The target was the crossover junction endodeoxyribonuclease RuvC from Acidaminococcaceae: MLALGIDPGTAICGYGVVEMKGSVMKPVFYGSILTDKDWRPEERLLKIHQDVSDIIGHFQPEFMSIEKLYFNRNVNTAIPVAQARGVVLLAAAEHNLPILEFTPMQIKKSVTGTGGAGKNQIIFMVRRLLGIREEINPDDTADALAAAICGLNQARVLQLQAKGGARIGEILEKQRNPLSKR

The starting design was a 91-residue minibinder: MLPLPDFDLSSPEQRELYRIYREYRRLLAEADEAEREYVYSSPAYRELARLLARRGGGRAIPPDDPDYDEAVDLYKTLVFIFRLYRRNRER

Folding the sequences together gives this model.
Amino acid sequence: MLALGIDPGTAICGYGVVEMKGSVMKPVFYGSILTDKDWRPEERLLKIHQDVSDIIGHFQPEFMSIEKLYFNRNVNTAIPVAQARGVVLLAAAEHNLPILEFTPMQIKKSVTGTGGAGKNQIIFMVRRLLGIREEINPDDTADALAAAICGLNQARVLQLQAKGGARIGEILEKQRNPLSKR
Amino acid sequence: MLPLPDFDLSSPEQRELYRIYREYRRLLAEADEAEREYVYSSPAYRELARLLARRGGGRAIPPDDPDYDEAVDLYKTLVFIFRLYRRNRER
Repeated sequence: MLALGIDPGTAICGYGVVEMKGSVMKPVFYGSILTDKDWRPEERLLKIHQDVSDIIGHFQPEFMSIEKLYFNRNVNTAIPVAQARGVVLLAAAEHNLPILEFTPMQIKKSVTGTGGAGKNQIIFMVRRLLGIREEINPDDTADALAAAICGLNQARVLQLQAKGGARIGEILEKQRNPLSKR
Repeated sequence: MLPLPDFDLSSPEQRELYRIYREYRRLLAEADEAEREYVYSSPAYRELARLLARRGGGRAIPPDDPDYDEAVDLYKTLVFIFRLYRRNRER
């Protein structure tokens, strides 16, 4: 089972491709898309779309895992994240890639066992779970890997509940398409 | 440096593996030190090195061997990593 995790942002967009076989997870490809603040906004968004689309096309993941976006008190910080997130969702839709969304607390709990985990605990557990011996920089890369781990844990639960060996892509399509449930 | 596997160029499958291997070698030969280090630190490079080491080198991978499809996929991933790195560096 292969998952793509995304931590969206205009300046830095984290990505992580993680494979799960049985109970074992390994990293396949991870990093961050960097854009320059001196570029036109549409050029920054185009780079994010192109790189995410290329990653999806090459690795053929079974789903994308992404953090839910909450608009709190700082709209100026939220707008660039929402724009990058929209471009990432578009790339997934163009590839018919199912999307799993998680709260920050769900991701933290899935990776560390506690929803109150700090950034360093998340990075430590990502490295341990995936067997990454190197430092992970920037933090956005680790956040994307954490989202992928969370998605794989949830996908495993969904497959066990479905019984009969249903593929995760089929299970997720039924959940995302209300007409197919009829 | 990865060991050179043997190729049977009379086989259509082996010609495909040879083509992707040649493209990897071309990109590697053109790469500077930073680009090589980026690729060598990748999970794909490590997995391919482990695959070739356990085979002892010097023998073609049969098309029905599970290692054949894995080797093809890993070489394709190394080519992808080179191309993505270069595109990002030129921006």

The site combined a target strand carrying P27, V28, F29 and Y30 with a helical surface carrying K47, D51, D54, I55, H58 and F59, which placed hydrophobic side chains beside acidic ones. The binder met it mainly with helices 3 and 4. Every statement about binding here came from a computed assessment of a predicted structure, and nothing was measured.

Each variant was made from the best design so far, the incumbent, and compared with it. All mutations were in the binder.

## Variant 1: A44->V and T77->A

The A44->V and T77->A variant was predicted to perform far worse than the incumbent. In helix 3, A44 had only grazed target V28, while T77 in helix 4 had hydrogen-bonded to target H58 and rested against F59. Alanine cannot make that side-chain bond, a plausible cost, but the variant could not be placed reliably on the target and the valine may also have contributed. Neither mutation was kept.

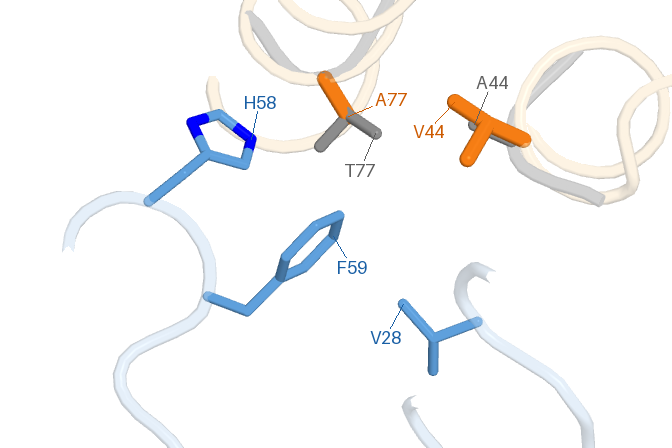
T77->A and A44->V are overlaid on the earlier pose near target V28, H58 and F59, with old side chains gray, new ones orange and target residues blue. Each close-up shows one of several predicted models, with close polar atoms joined by dashes; a bond that most other predictions lack is treated as absent in the text.

## Variant 2: R87->W and R91->L

With R87->W and R91->L, predicted binding got far worse. R87 in helix 4 had formed salt bridges with target D51 and D54. The terminal R91 had also paired with target D51, hydrogen-bonded to Q50 and lain against W39 and K47. No dependable pose emerged, probably because hydrophobic replacements left the acidic patch without its partners. The incumbent stayed.

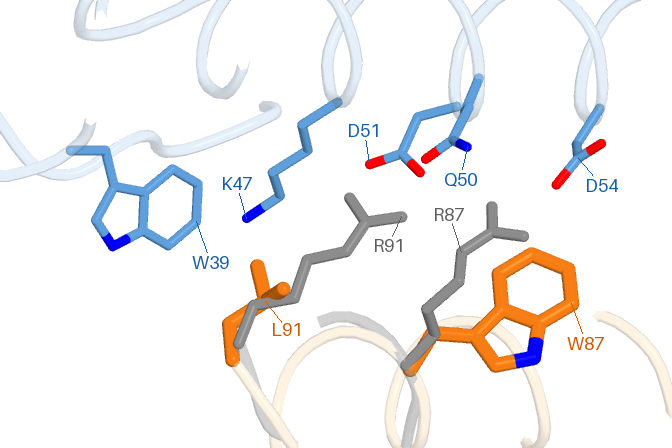
R91->L and R87->W are overlaid on the earlier pose near target W39, K47, Q50, D51 and D54.

## Variant 3: F80->L and R87->F

The computed effect of F80->L with R87->F was strongly unfavorable for binding. F80 in helix 4 had sat among target F29, D54, I55, H58 and F59, spanning strand and helix. The smaller leucine may have filled that space poorly, while phenylalanine at 87 could not form salt bridges. The binder's placement became uncertain, and the pair was dropped.

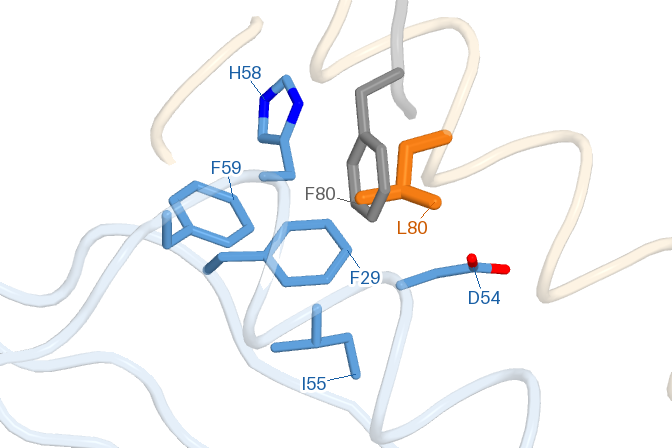
F80->L is shown with target F29, D54, I55, H58 and F59.

## Variant 4: R22->V and R25->E

The mutations R22->V and R25->E left predicted affinity about unchanged. Both positions lay in helix 1 and made no lasting contact with the target before or after, which probably explained why a sizeable change in charge mattered so little. The incumbent was retained.

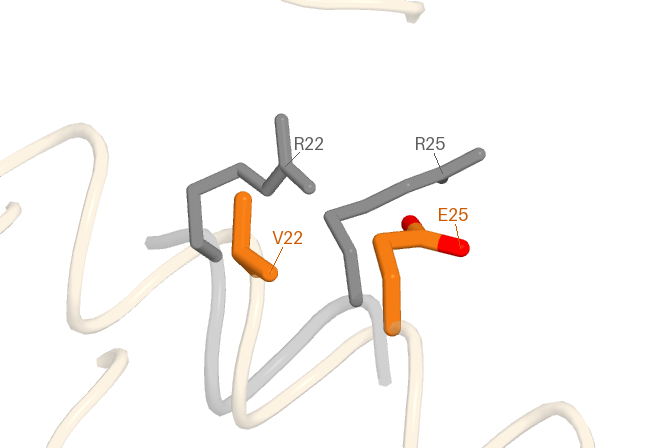
R22->V and R25->E are shown with no target residue near enough to draw.

## Variant 5: F80->H and R87->N

What F80->H and R87->N did to modelled binding was reduce it sharply. Histidine put a more polar ring where F80 had nestled against target F29, I55 and F59, and the short, neutral asparagine could not reproduce the salt bridges to target D51 and D54. Either change could have explained the lack of a reliable pose, and both were discarded.

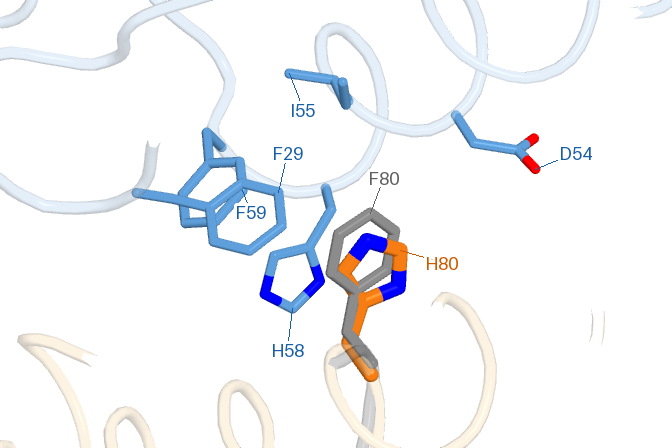
F80->H is overlaid on the earlier pose among target F29, D54, I55, H58 and F59.

## Variant 6: P43->L and T77->Y

For the P43->L and T77->Y variant, predicted binding was far weaker than the incumbent's. The compact ring of P43 in helix 3 had fitted against target P27, V28 and Y30, and T77 had bonded to target H58. Larger side chains may have crowded these spots, although there was no trustworthy pose to confirm it. Neither was carried forward.

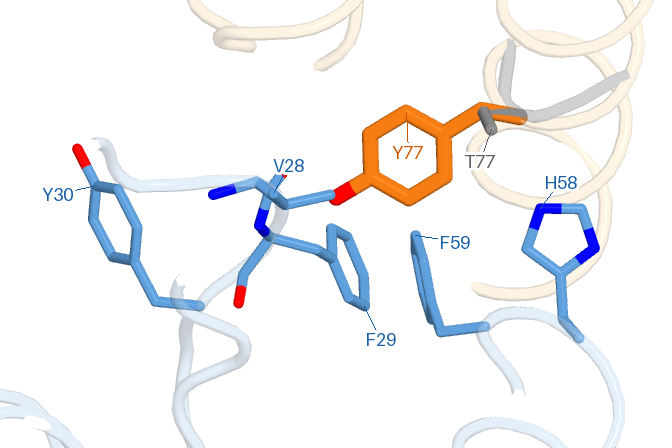
T77->Y is overlaid on the earlier pose near target V28, F29, Y30, H58 and F59.

## Variant 7: P43->E and I81->E

Against the target, the P43->E and I81->E variant performed far worse than the incumbent in the prediction. P43 had lain along the target strand, and I81 in helix 4 had leaned on target F29. Burying carboxylates against largely nonpolar surface is costly, which may be why no clear binding arrangement was found. The incumbent stood.

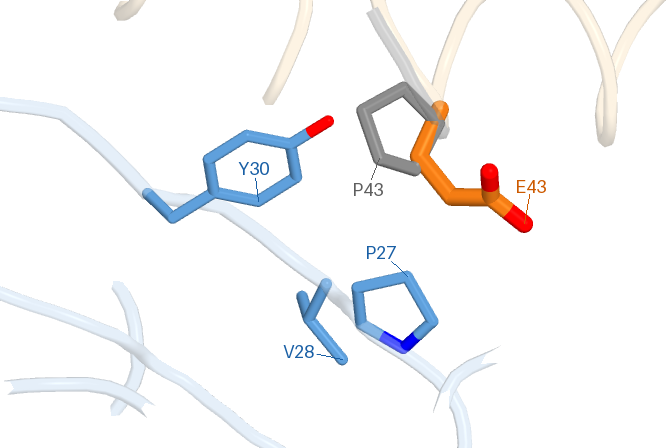
P43->E is overlaid on the earlier pose beside target P27, V28 and Y30.

## Variant 8: R46->N and R87->K

When it came to R46->N and R87->K, predicted binding got worse. In helix 3, N46 lost the salt bridge that arginine had made with target E134. K87 kept the bridges to target D51 and D54, and binder N88 gained a hydrogen bond to target K47. The lost bridge seemed the likelier cause, though the lysine was never tested alone. The pair was not kept.

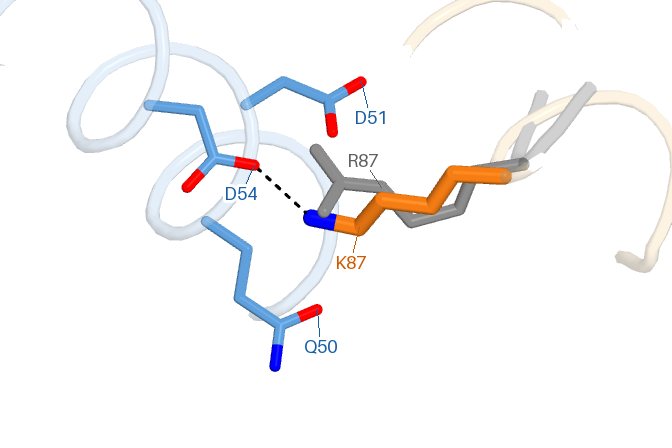
R87->K is shown with target Q50, D51 and D54.

## Variant 9: N88->A and R91->G

The predicted effect of N88->A with R91->G was highly unfavorable for binding. N88 in helix 4 had only brushed target K47 and D51, whereas R91 had engaged target W39, K47, Q50 and D51. Trimming both side chains probably loosened this end of the binder, and its position on the target became unclear. Both mutations were dropped.

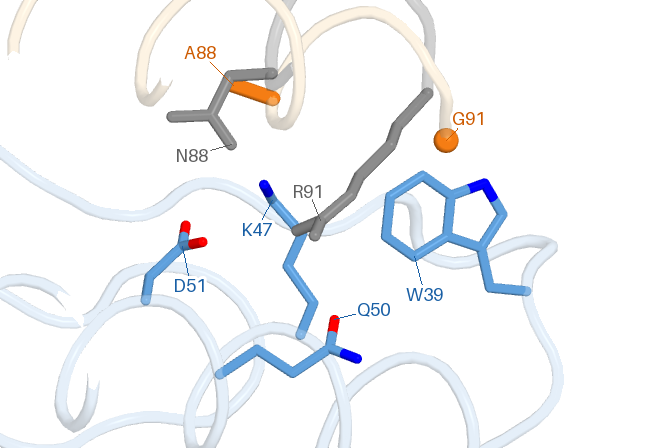
R91->G and N88->A are shown with target W39, K47, Q50 and D51.

## Variant 10: E47->M and R91->A

Together, E47->M and R91->A greatly lowered predicted affinity. Binder E47 in helix 3 had made only glancing contact with target K26, while alanine at 91 removed the long, charged side chain that had reached target W39 and D51. Again no reliable pose emerged. Every replacement of R91 had fared badly, suggesting that it mattered, but each had a companion mutation. The starting design remained the incumbent.

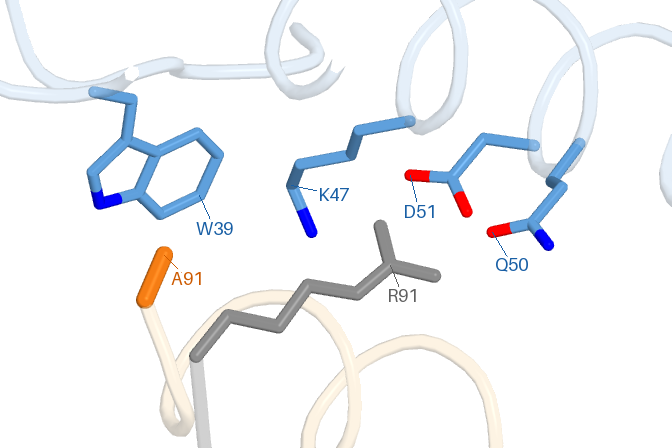
R91->A is shown with target W39, K47, Q50 and D51.

## Variant 11: V72->L and T77->N

What V72->L and T77->N did to predicted binding was improve it. Position 72 in helix 4 had no stable target contact with either side chain. N77 preserved threonine's hydrogen bond to target H58, though it lacked the packing against target F59 in this model. Unlike alanine or tyrosine, asparagine is both small and polar, which may be why it was accommodated, but the contacts did not explain the gain. This variant became the incumbent.

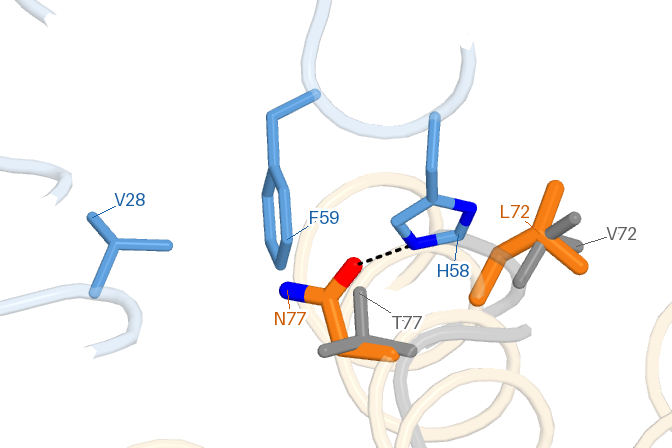
T77->N and V72->L are shown with target V28, H58 and F59.

## Variant 12: P3->E and L84->W

For the P3->E and L84->W variant, modelled binding was stronger than the incumbent's. L84 in helix 4 had touched target F29 and D51. Tryptophan kept those contacts, extended to target I55 and Y15, and hydrogen-bonded to Y15. Binder N88 also gained a hydrogen bond to target K47.

The indole ring offers a broad surface and an NH donor, a good match for a hydrophobic patch edged by tyrosine. Since loop position 3 had no persistent target contact in either form, W84 was the likelier source of the gain, though it was not isolated. Both mutations passed into the new incumbent.

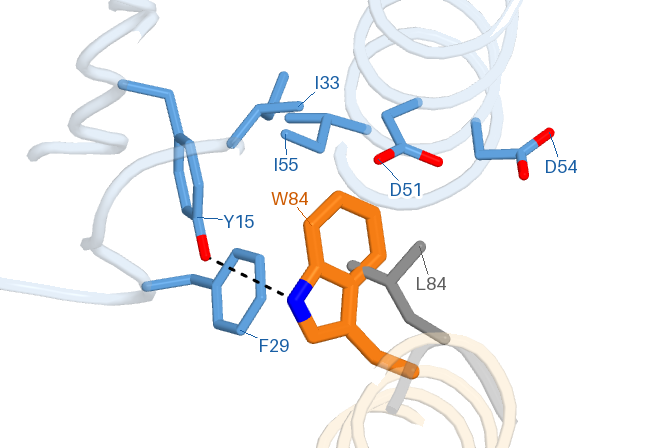
L84->W is shown with target Y15, F29, I33, D51, D54 and I55.

## Variant 13: R19->E and A60->R

The R19->E and A60->R variant was predicted to perform on par with the incumbent. Neither position 19 in helix 1 nor position 60 in a loop engaged the target consistently, before or after, so the new charges presumably had little to act on. They were not adopted.

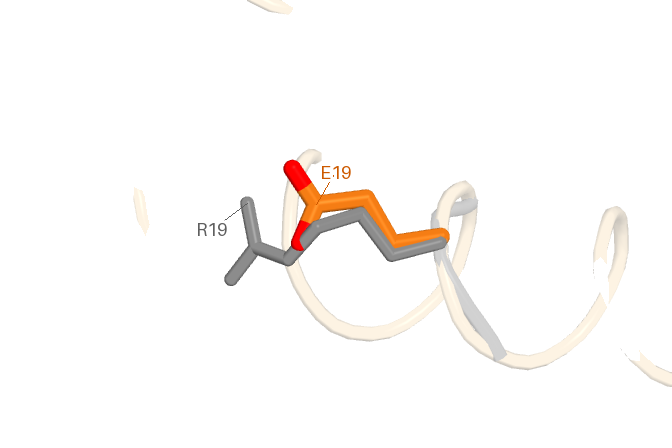
R19->E is shown with no target residue close enough to appear.

## Variant 14: F80->Y and R87->Q

With F80->Y and R87->Q, computed binding got worse. Y80 retained most of phenylalanine's packing and added a hydrogen bond to target D54, but lost contact with target I55. Q87 gave up the salt bridges to target D51 and D54 and scarcely reached the latter. The new hydrogen bond apparently did not repay these losses, and the incumbent stayed.

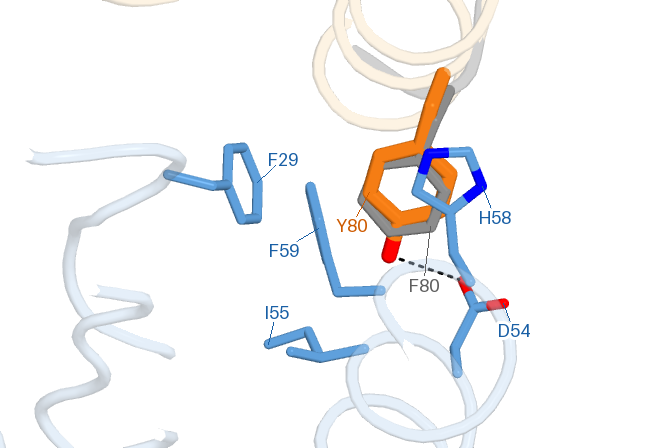
F80->Y is shown with target F29, D54, I55, H58 and F59.

## Variant 15: S10->D and Q14->G

The predicted effect of S10->D with Q14->G was essentially neutral for binding. Position 10 in a loop and position 14 in helix 1 formed no sustained target contacts in either version, consistent with that result. Neither mutation was kept.

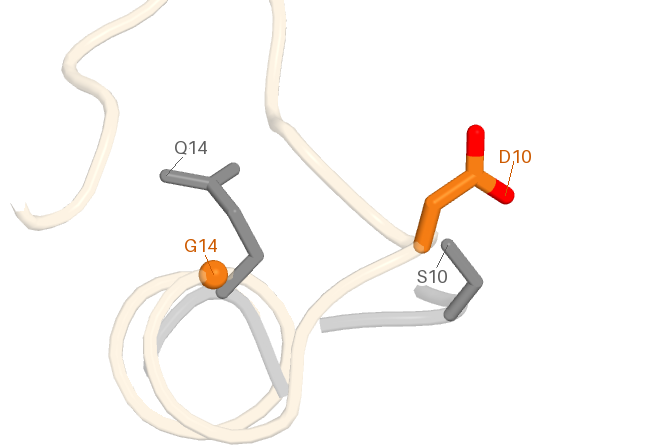
S10->D and Q14->G are shown with no target residue within drawing range.

## The final design and what the target wanted

The best design overall was variant 12, carrying P3->E, V72->L, T77->N and L84->W: MLELPDFDLSSPEQRELYRIYREYRRLLAEADEAEREYVYSSPAYRELARLLARRGGGRAIPPDDPDYDEALDLYKNLVFIFRWYRRNRER

Its predicted binding was far better than that of the starting design, and its interface was modelled with confidence. In that model, binder N77 did rest against target F59, binder E47 formed a salt bridge with target K26, and binder R91 retained only its packing against target W39.

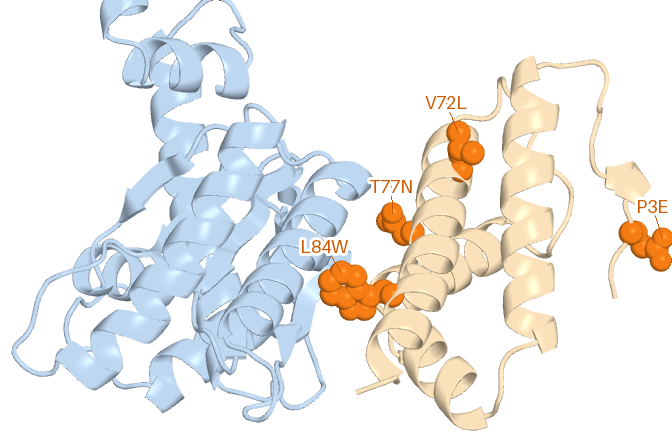
The whole final complex is shown with the target pale blue, the binder pale orange and the side chains that differ from the start as orange spheres.

The predictions favored a hydrophobic center on binder helix 4: phenylalanine at 80 between the target's strand and helix, isoleucine at 81 against target F29, and tryptophan at 84 reaching target Y15 and I55. Around it, they favored a small hydrogen-bonding side chain at 77 for target H58, a positive charge at 87 for target D51 and D54, asparagine at 88 for target K47, and arginine at 91 beside target W39. On helix 3, the preferred design kept a compact proline at 43 against the target strand, with R46 and E47 meeting opposite charges on the target.

The changes to avoid, all inferred from paired mutations, were removing the charge at binder position 46, 87 or 91, making 80 smaller or more polar, putting glutamate at 43 or 81, enlarging 43, and using alanine or tyrosine at 77. Variants that changed only positions outside the interface left predicted binding about where it was.